Scientist: The target is ADP-ribosyl cyclase/cyclic ADP-ribose hydrolase from Pentapetalae.

Target sequence: MAVTNTSPSWKFHVFLSFRGVETRNKFTDHLYAAFIRTGLTVFKDDTELQRGQLIAPELLNSIEQSLSSVVILSPDYASSRWCLDELLTILRSRIDFGRFVFPVFYDVDPTDVRHQRGSFAEAFVKHGERFGDDSEKVRMWREALSQVADLSGWSSKARERSI

Starting minibinder: MSPEERLRAALEGFLQGRGPQSVEIRVDPDDPDPEASRRLLLEGVRRVVRVIREQAEEFFEREEEEQ

Predicted complex (target, then binder):
């Protein structure tokens, strides 16, 4: 009898989390194409167009059924409540199901993500106005960004310029 | 070592069996062959990491040339 795959149930190698309307970040498109060309299965969540206010159960299942989540942390990532809620779920799946999380710090300094500075500070001014600076939701989002910034990842802004 | 050099070293370590993050891999408690299932998971992760590294390096080099 052939042994069925009894490792943690998964359908995708990659859950790809990104800010879809950010026009300066072509990296996501190239990365997605490379995953597909390599034969990896990818869930590309373009939820910015679907306008959910809460993470849908189907999205939760997709994250839990992904071996890894690749999080493209770009300057506008935190401006989307949807991206931040998605990040909460991704980090929970790492803990609950042992899924991997691979941050890519695209055009942002990881320390700005960790401490919510620069473009991330601007996003949280707006979130504080809408939800309250000390609300549980805002605090959870800030903690999630600090956690993801502590993971090993790839960064474009740290590249040294030669003379 | 620059931050980029540290990132490259982490990727190289992961490709050699040491990942860029330490996360305990959990397999189903009823798994009839948990070592084989863990190897399958790690092989999948290695493929993902290799693609990310290759694309990040290629994209970052192209941006430098344009500057």
């Amino acid at each position: 009898m052939a042994v069925t795959n009894t490792s943690p149930s998964w359908k995708f190698h990659v859950f790809l989390s990104f800010r879809g309307v950010e026009t300066r970040n072509k990296f996501t498109d190239h990365l997605y194409a490379a995953f597909i060309r390599t034969g990896l299965t990818v869930f590309k969540d373009d939820t910015e167009l679907q306008r959910g206010q809460l993470i849908a159960p189907e999205l939760l299942n997709s994250i839990e059924q992904s071996l890894s989540s690749v999080v493209i942390l770009s300057p506008d990532y935190a401006s989307s409540r949807w991206c931040l809620d998605e990040l909460l779920t991704i980090l929970r799946s790492r803990i609950d199901f042992g899924r991997f999380v691979f941050p890519v710090f695209y055009d942002v300094d990881p320390t700005d993500v960790r401490h919510q500075r620069g473009s991330f500070a601007e996003a949280f001014v707006k979130h504080g106005e809408r939800f309250g600076d000390d609300s549980e939701k805002v605090r959870m989002w800030r903690e999630a960004l600090s956690q993801v910034a502590d993971l090993s990842g790839w960064s474009s802004k740290a590249r040294e310029r030669s003379i | 070592m620059s931050p980029e050099e540290r990132l490259r070293a982490a990727l190289e370590g992961f490709l050699q069996g040491r990942g860029p993050q330490s996360v305990e891999i959990r397999v189903d408690p009823d798994d009839p062959d948990p070592e084989a299932s863990r190897r399958l998971l790690l092989e999948g992760v290695r493929r993902v990491v290799r693609v990310i590294r290759e694309q990040a390096e290629e994209f970052f080099e192209r941006e430098e040339e344009e500057q």

All structures and binding changes here are computed predictions, not measurements.

The first binder mutant changes phenylalanine 14 to valine, leucine 40 to arginine and valine 45 to alanine. What happens?

Colleague: It ranks better and becomes the baseline. The binder shifts, and the smaller Ala45 keeps target Phe100 but loses Leu67 and Phe102. Arg40 only grazes target Trp10, and position 14 remains unengaged. These thinner contacts don't explain the gain.

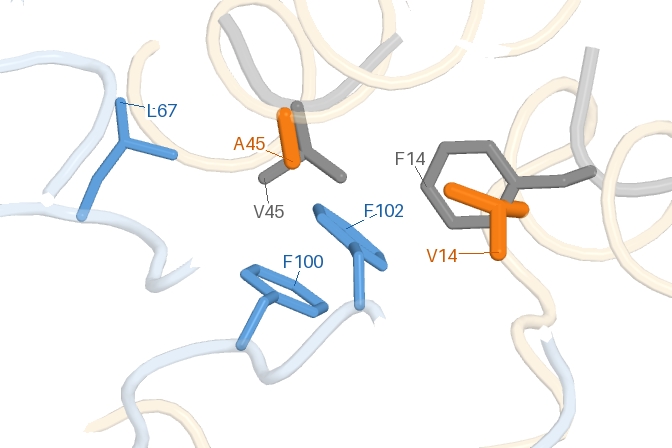
Valine 45 to alanine and phenylalanine 14 to valine, with old side chains gray, new ones orange, and target Leu67, Phe100 and Phe102 blue. In every panel, a dashed line is a polar contact in that particular model; only those that persist from model to model count as bonds in the text.

Scientist: What about glutamate 4 to alanine, glutamine 21 to asparagine and valine 49 to glycine?

Colleague: Predicted binding is similar, so the baseline stays. Position 21 moves its hydrogen bond from the backbone of target Val101 to that of Ser152. Gly49, lacking a side chain, loses target Phe102 and Trp154, though binder Leu11 reaches that phenylalanine and may compensate.

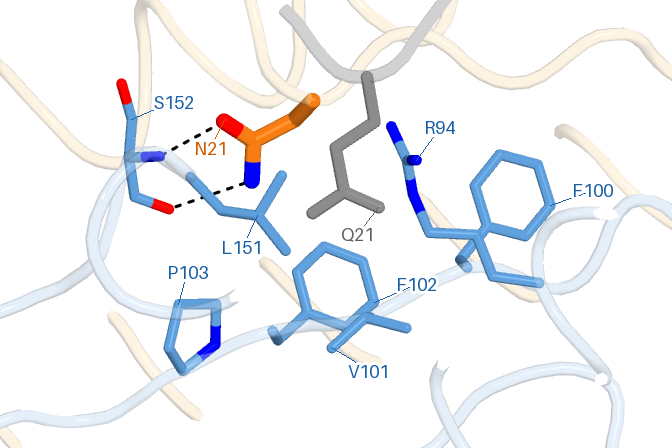
Glutamine 21 to asparagine, with target Val101, Leu151 and Ser152.

Scientist: And proline 3 to methionine with alanine 45 to arginine?

Colleague: That is predicted to boost binding, and both carry forward. In a shifted pose, Met3 lies against target Leu54 through Pro57, whereas proline had no lasting contact. Arg45 reaches target Phe102 as well as Phe100. Both longer side chains may bury more nonpolar surface.

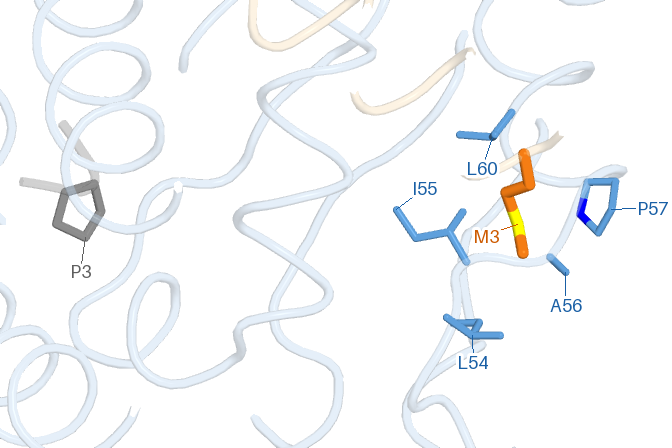
Proline 3 to methionine by target Leu54 through Pro57, with the old binder overlaid on the new pose.

Scientist: Proline 20 to lysine and glutamine 21 to asparagine?

Colleague: The pair is predicted to be harmless, but isn't kept. Lys20 trades packing against target Asp150 and Leu151 for a backbone hydrogen bond to Arg94, perhaps an even exchange. Binder Asn21 merely brushes the target.

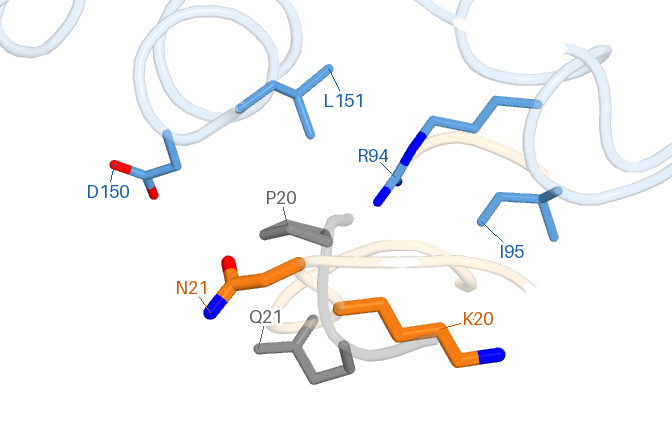
Proline 20 to lysine and glutamine 21 to asparagine, with target Arg94, Asp150 and Leu151.

Scientist: How about alanine 10 to tryptophan and proline 29 to glutamine?

Colleague: It ranks about level, leaving the baseline in place. As the binder moves, position 10 exchanges target Leu88 and Arg92 for Ile95, and position 29 leaves target Thr6. The added bulk seems only to relocate contacts.

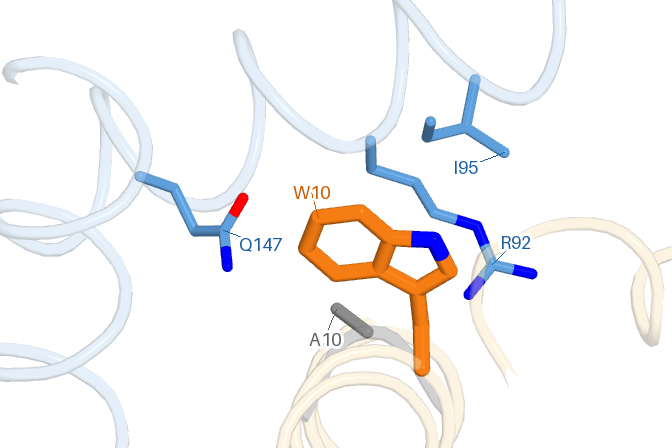
Alanine 10 to tryptophan, overlaid on the new pose, with target Arg92 and Ile95.

Scientist: Leucine 15 to phenylalanine and valine 51 to serine?

Colleague: Predicted binding is much weaker, and the mutant can't be placed reliably. In the baseline, Leu15 touches target Met140, while Val51 nestles against target Ala34, Phe35 and Thr38. Small, polar serine probably suits that largely nonpolar patch poorly, though either mutation could be responsible.

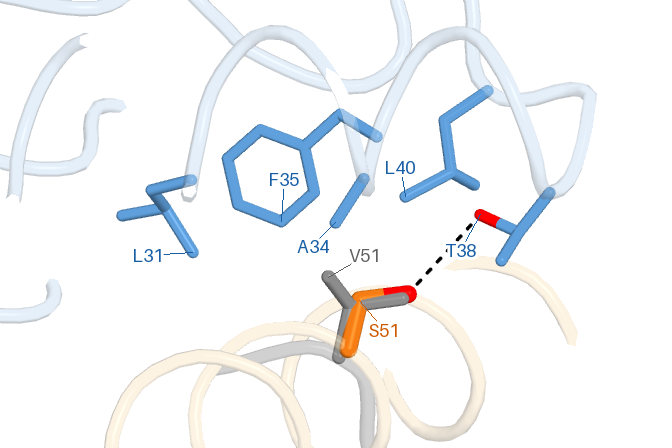
Valine 51 to serine, with target Ala34, Phe35 and Thr38.

Scientist: What of leucine 7 to valine, isoleucine 52 to leucine and phenylalanine 60 to tyrosine?

Colleague: Together they rank far worse. The binder shifts, and Tyr60 loses all of phenylalanine's packing, including target Phe27, Tyr106 and Trp154. Leu52 swaps target Trp154 for Leu31, while position 7 had little contact to lose. Even conservative changes can apparently unseat a helix.

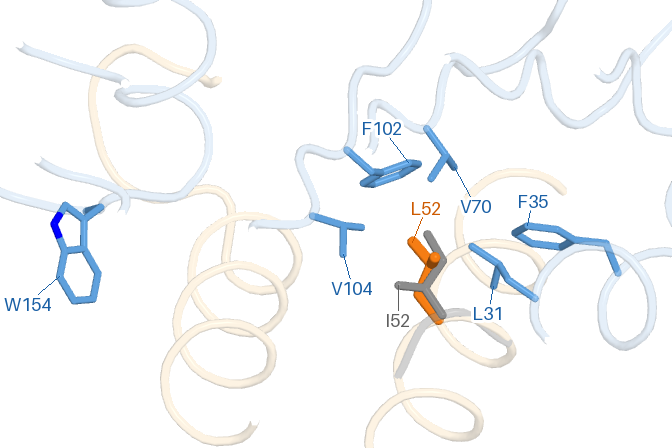
Isoleucine 52 to leucine, with target Leu31, Phe35, Phe102 and Trp154.

Scientist: Leucine 11 to tryptophan and isoleucine 52 to tryptophan?

Colleague: These are predicted to diminish binding sharply, and no trustworthy pose emerges. Baseline Ile52 sits among target Phe35, Val70, Phe102 and Trp154, where an indole may not fit. Replacing Leu11, which meets target Leu88 and Met140, could also contribute.

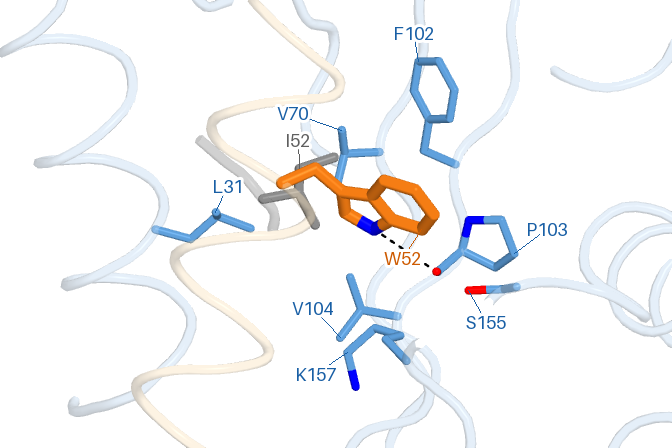
Isoleucine 52 to tryptophan, with target Leu31, Val70 and Phe102.

Scientist: And methionine 3 to proline with arginine 45 to valine?

Colleague: Restoring those starting residues ranks worse. Pro3 gives up target Leu54 through Pro57, and Val45 exchanges target Phe102 for Leu67. The binder's loop also loses packing at Pro20, Val23 and Ile25 as the pose changes, so the cost may be spread out.

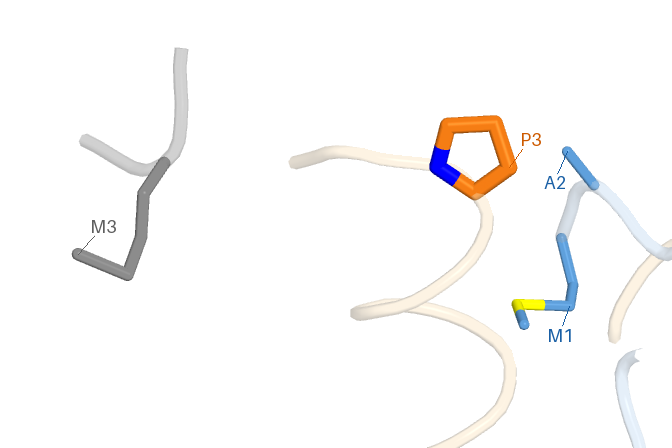
Methionine 3 to proline, overlaid on the new pose, with target Met1 and Ala2.

Scientist: Alanine 10 to asparagine and leucine 15 to isoleucine?

Colleague: Predicted binding hardly changes, so neither is retained. Asn10 keeps target Arg92 but loses Leu88, while Ile15 adds target Glu143 to Met140. Binder Glu12 also approaches target Glu136, and their repulsion might offset any gain.

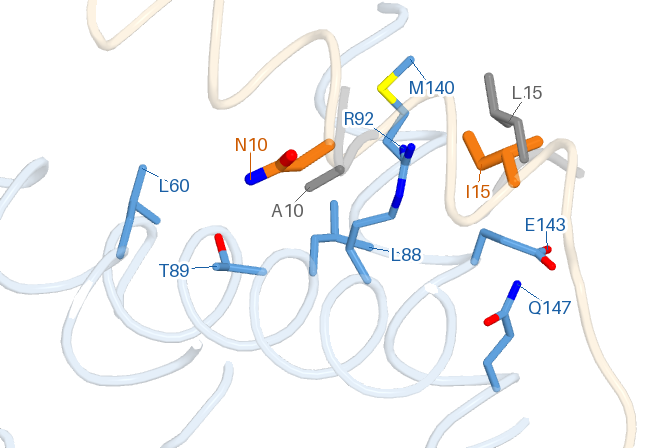
Alanine 10 to asparagine and leucine 15 to isoleucine, with target Leu88, Arg92, Met140 and Glu143.

Scientist: What does alanine 10 to tryptophan do alongside arginine 47 to leucine?

Colleague: That combination is predicted to be very harmful. The binder repositions, putting Trp10 against target Phe102, Pro103 and Ser152 through Trp154. Leu47 still touches target Leu40, but cannot donate arginine's hydrogen bond to the backbone of target Thr38. Since Trp10 was tolerated earlier, though in another pose, losing Arg47 is the likelier cause.

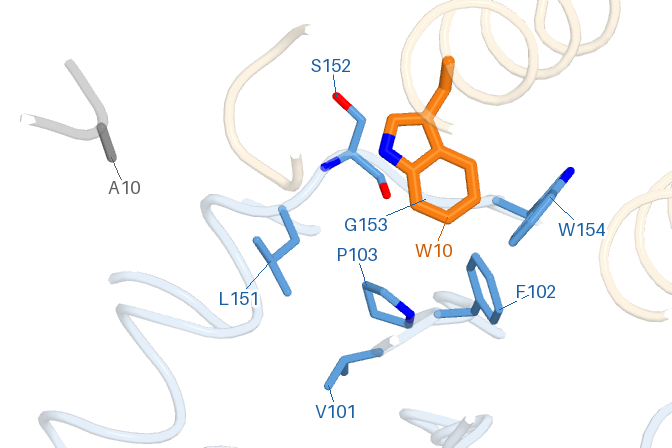
Alanine 10 to tryptophan, overlaid on the new pose, with target Phe102, Ser152 and Trp154.

Scientist: Valine 49 to tryptophan and glutamine 55 to tryptophan?

Colleague: Predicted binding is weaker. The rings add target Gly153 and His30 respectively, but the binder shifts, separating its Ile52 from target Trp154 and its Phe60 from target Val104. Bulk here may disturb the neighbors' packing.

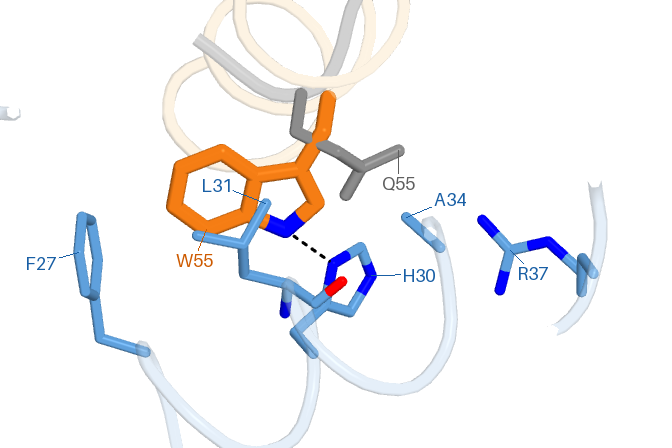
Glutamine 55 to tryptophan, with target Phe27, His30, Leu31 and Ala34.

Scientist: How about glutamate 24 to tyrosine, arginine 26 to isoleucine and valine 27 to isoleucine?

Colleague: The mutant roughly ties, and the baseline stands. Tyr24 settles against target Gly98 and Phe100, but binder Ile25 loses that phenylalanine. Ile26 forfeits hydrogen bonds to target Asn5 and Ser7, and Ile27 makes no lasting contact. Gains and losses plausibly cancel.

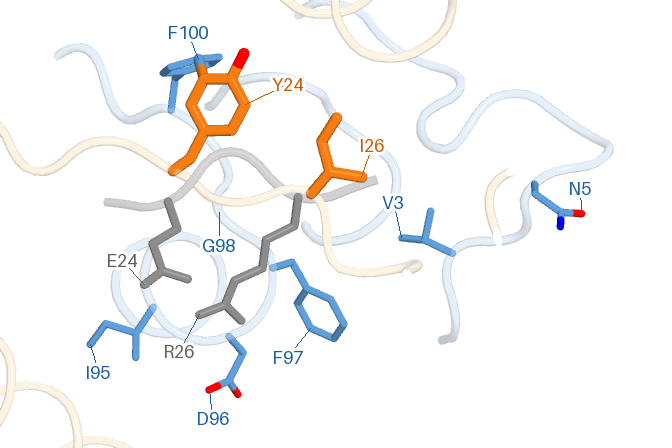
Arginine 26 to isoleucine and glutamate 24 to tyrosine, with target Asn5, Gly98 and Phe100.

Scientist: Alanine 10 to methionine and glutamine 21 to asparagine?

Colleague: They are predicted to be helpful and join the baseline. In a new pose, flexible, nonpolar Met10 covers target Phe102, Pro103 and Ser152. Asn21 hydrogen-bonds to the backbone of target Val101, whereas the baseline's glutamine was unengaged, and binder Met3 now reaches target Tyr106. Earlier mutants with Asn21 were neutral, so Met10 or the pairing may matter.

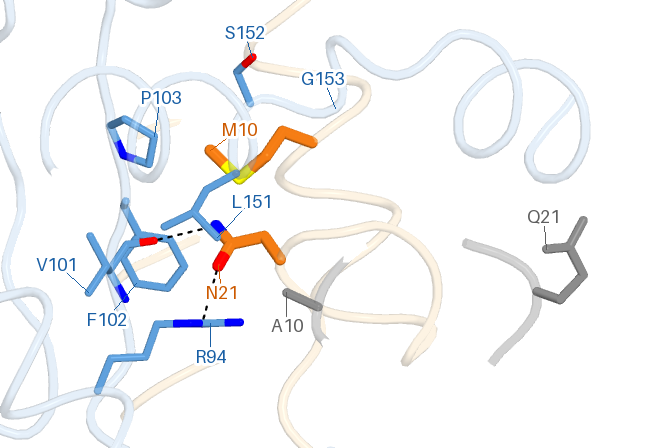
Alanine 10 to methionine and glutamine 21 to asparagine, overlaid on the new pose, with target Val101, Phe102 and Ser152.

Scientist: And proline 20 to isoleucine, arginine 47 to glutamate and glutamine 55 to isoleucine?

Colleague: This ranks far worse. Glu47 loses the backbone bond to target Thr38, which a carboxylate cannot donate either. Ile20 trades its packing for a backbone bond to target Arg94, and Ile55 adds target Phe27, but the binder shifts and Met10 leaves target Phe102. Arg47 again looks important, though no mutant isolates it.

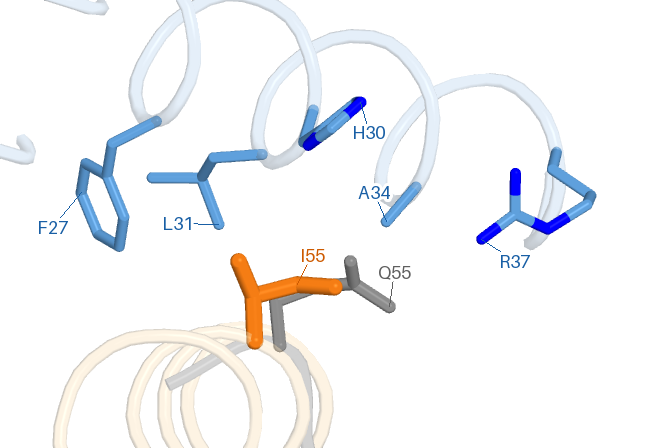
Glutamine 55 to isoleucine, with target Phe27, Leu31 and Ala34.

Scientist: Glycine 13 to leucine and phenylalanine 59 to histidine?

Colleague: Predicted binding is stronger, and both are kept. His59 retains target Phe27 and Tyr106 but drops Lys26. Position 13 stays off the target, although replacing glycine may steady the first helix. There, Met3 gains target Val104, and Arg6 forms a backbone hydrogen bond to target Trp154. Neither mutation can be credited alone.

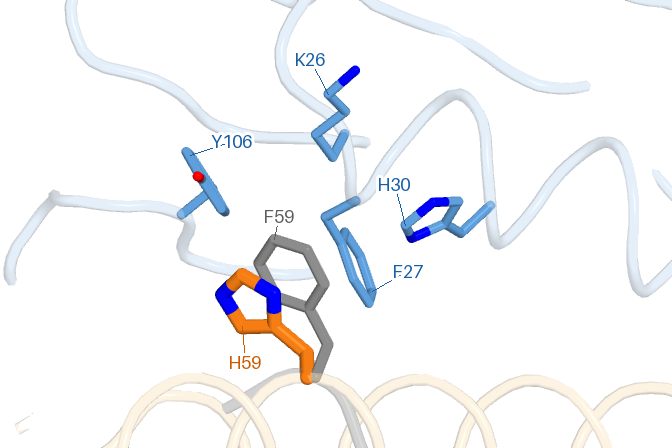
Phenylalanine 59 to histidine, with target Lys26, Phe27 and Tyr106.

Scientist: Which design is best overall?

Colleague: That one, which ranks far better than the start and has a confidently predicted interface. It carries Met3, Met10, Leu13, Val14, Asn21, Arg40, Arg45 and His59.

Final sequence: MSMEERLRAMLELVLQGRGPNSVEIRVDPDDPDPEASRRRLLEGRRRVVRVIREQAEEHFEREEEEQ

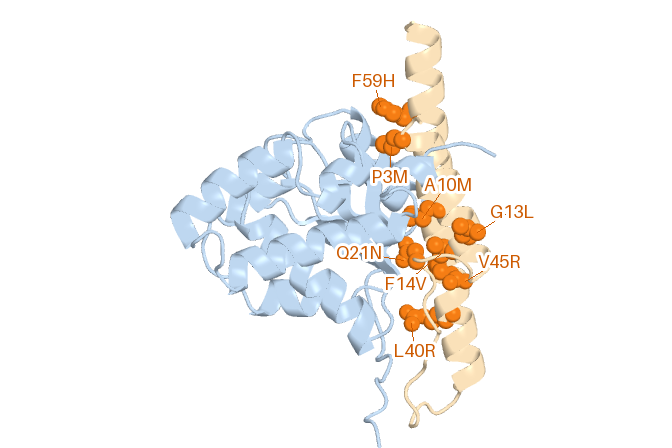
The final complex, with the target pale blue, the binder pale orange and side chains that differ from the start as orange spheres.

Scientist: So what does this target want from a binder?

Colleague: The predictions favor compact, branched hydrophobic residues on the binder's second helix: Val48, Val49, Val51 and Ile52, covering the surface around target Phe35 and Phe102. Beside them, they favor Arg47 donating a hydrogen bond to the backbone of target Thr38, and accept a ring at 59 against target Phe27 and Tyr106.

On the first helix, they favor flexible methionines at 3 and 10 along target Phe102 through Tyr106. In the loop, Asn21 offers an amide to the backbone of target Val101, while nonpolar Val23 and Ile25 cover target Phe100.

They argue against replacing Arg47 or Ile52, putting serine at 51, or crowding 49 and 55 with tryptophans. Because mutations always came in groups, each preference remains an inference.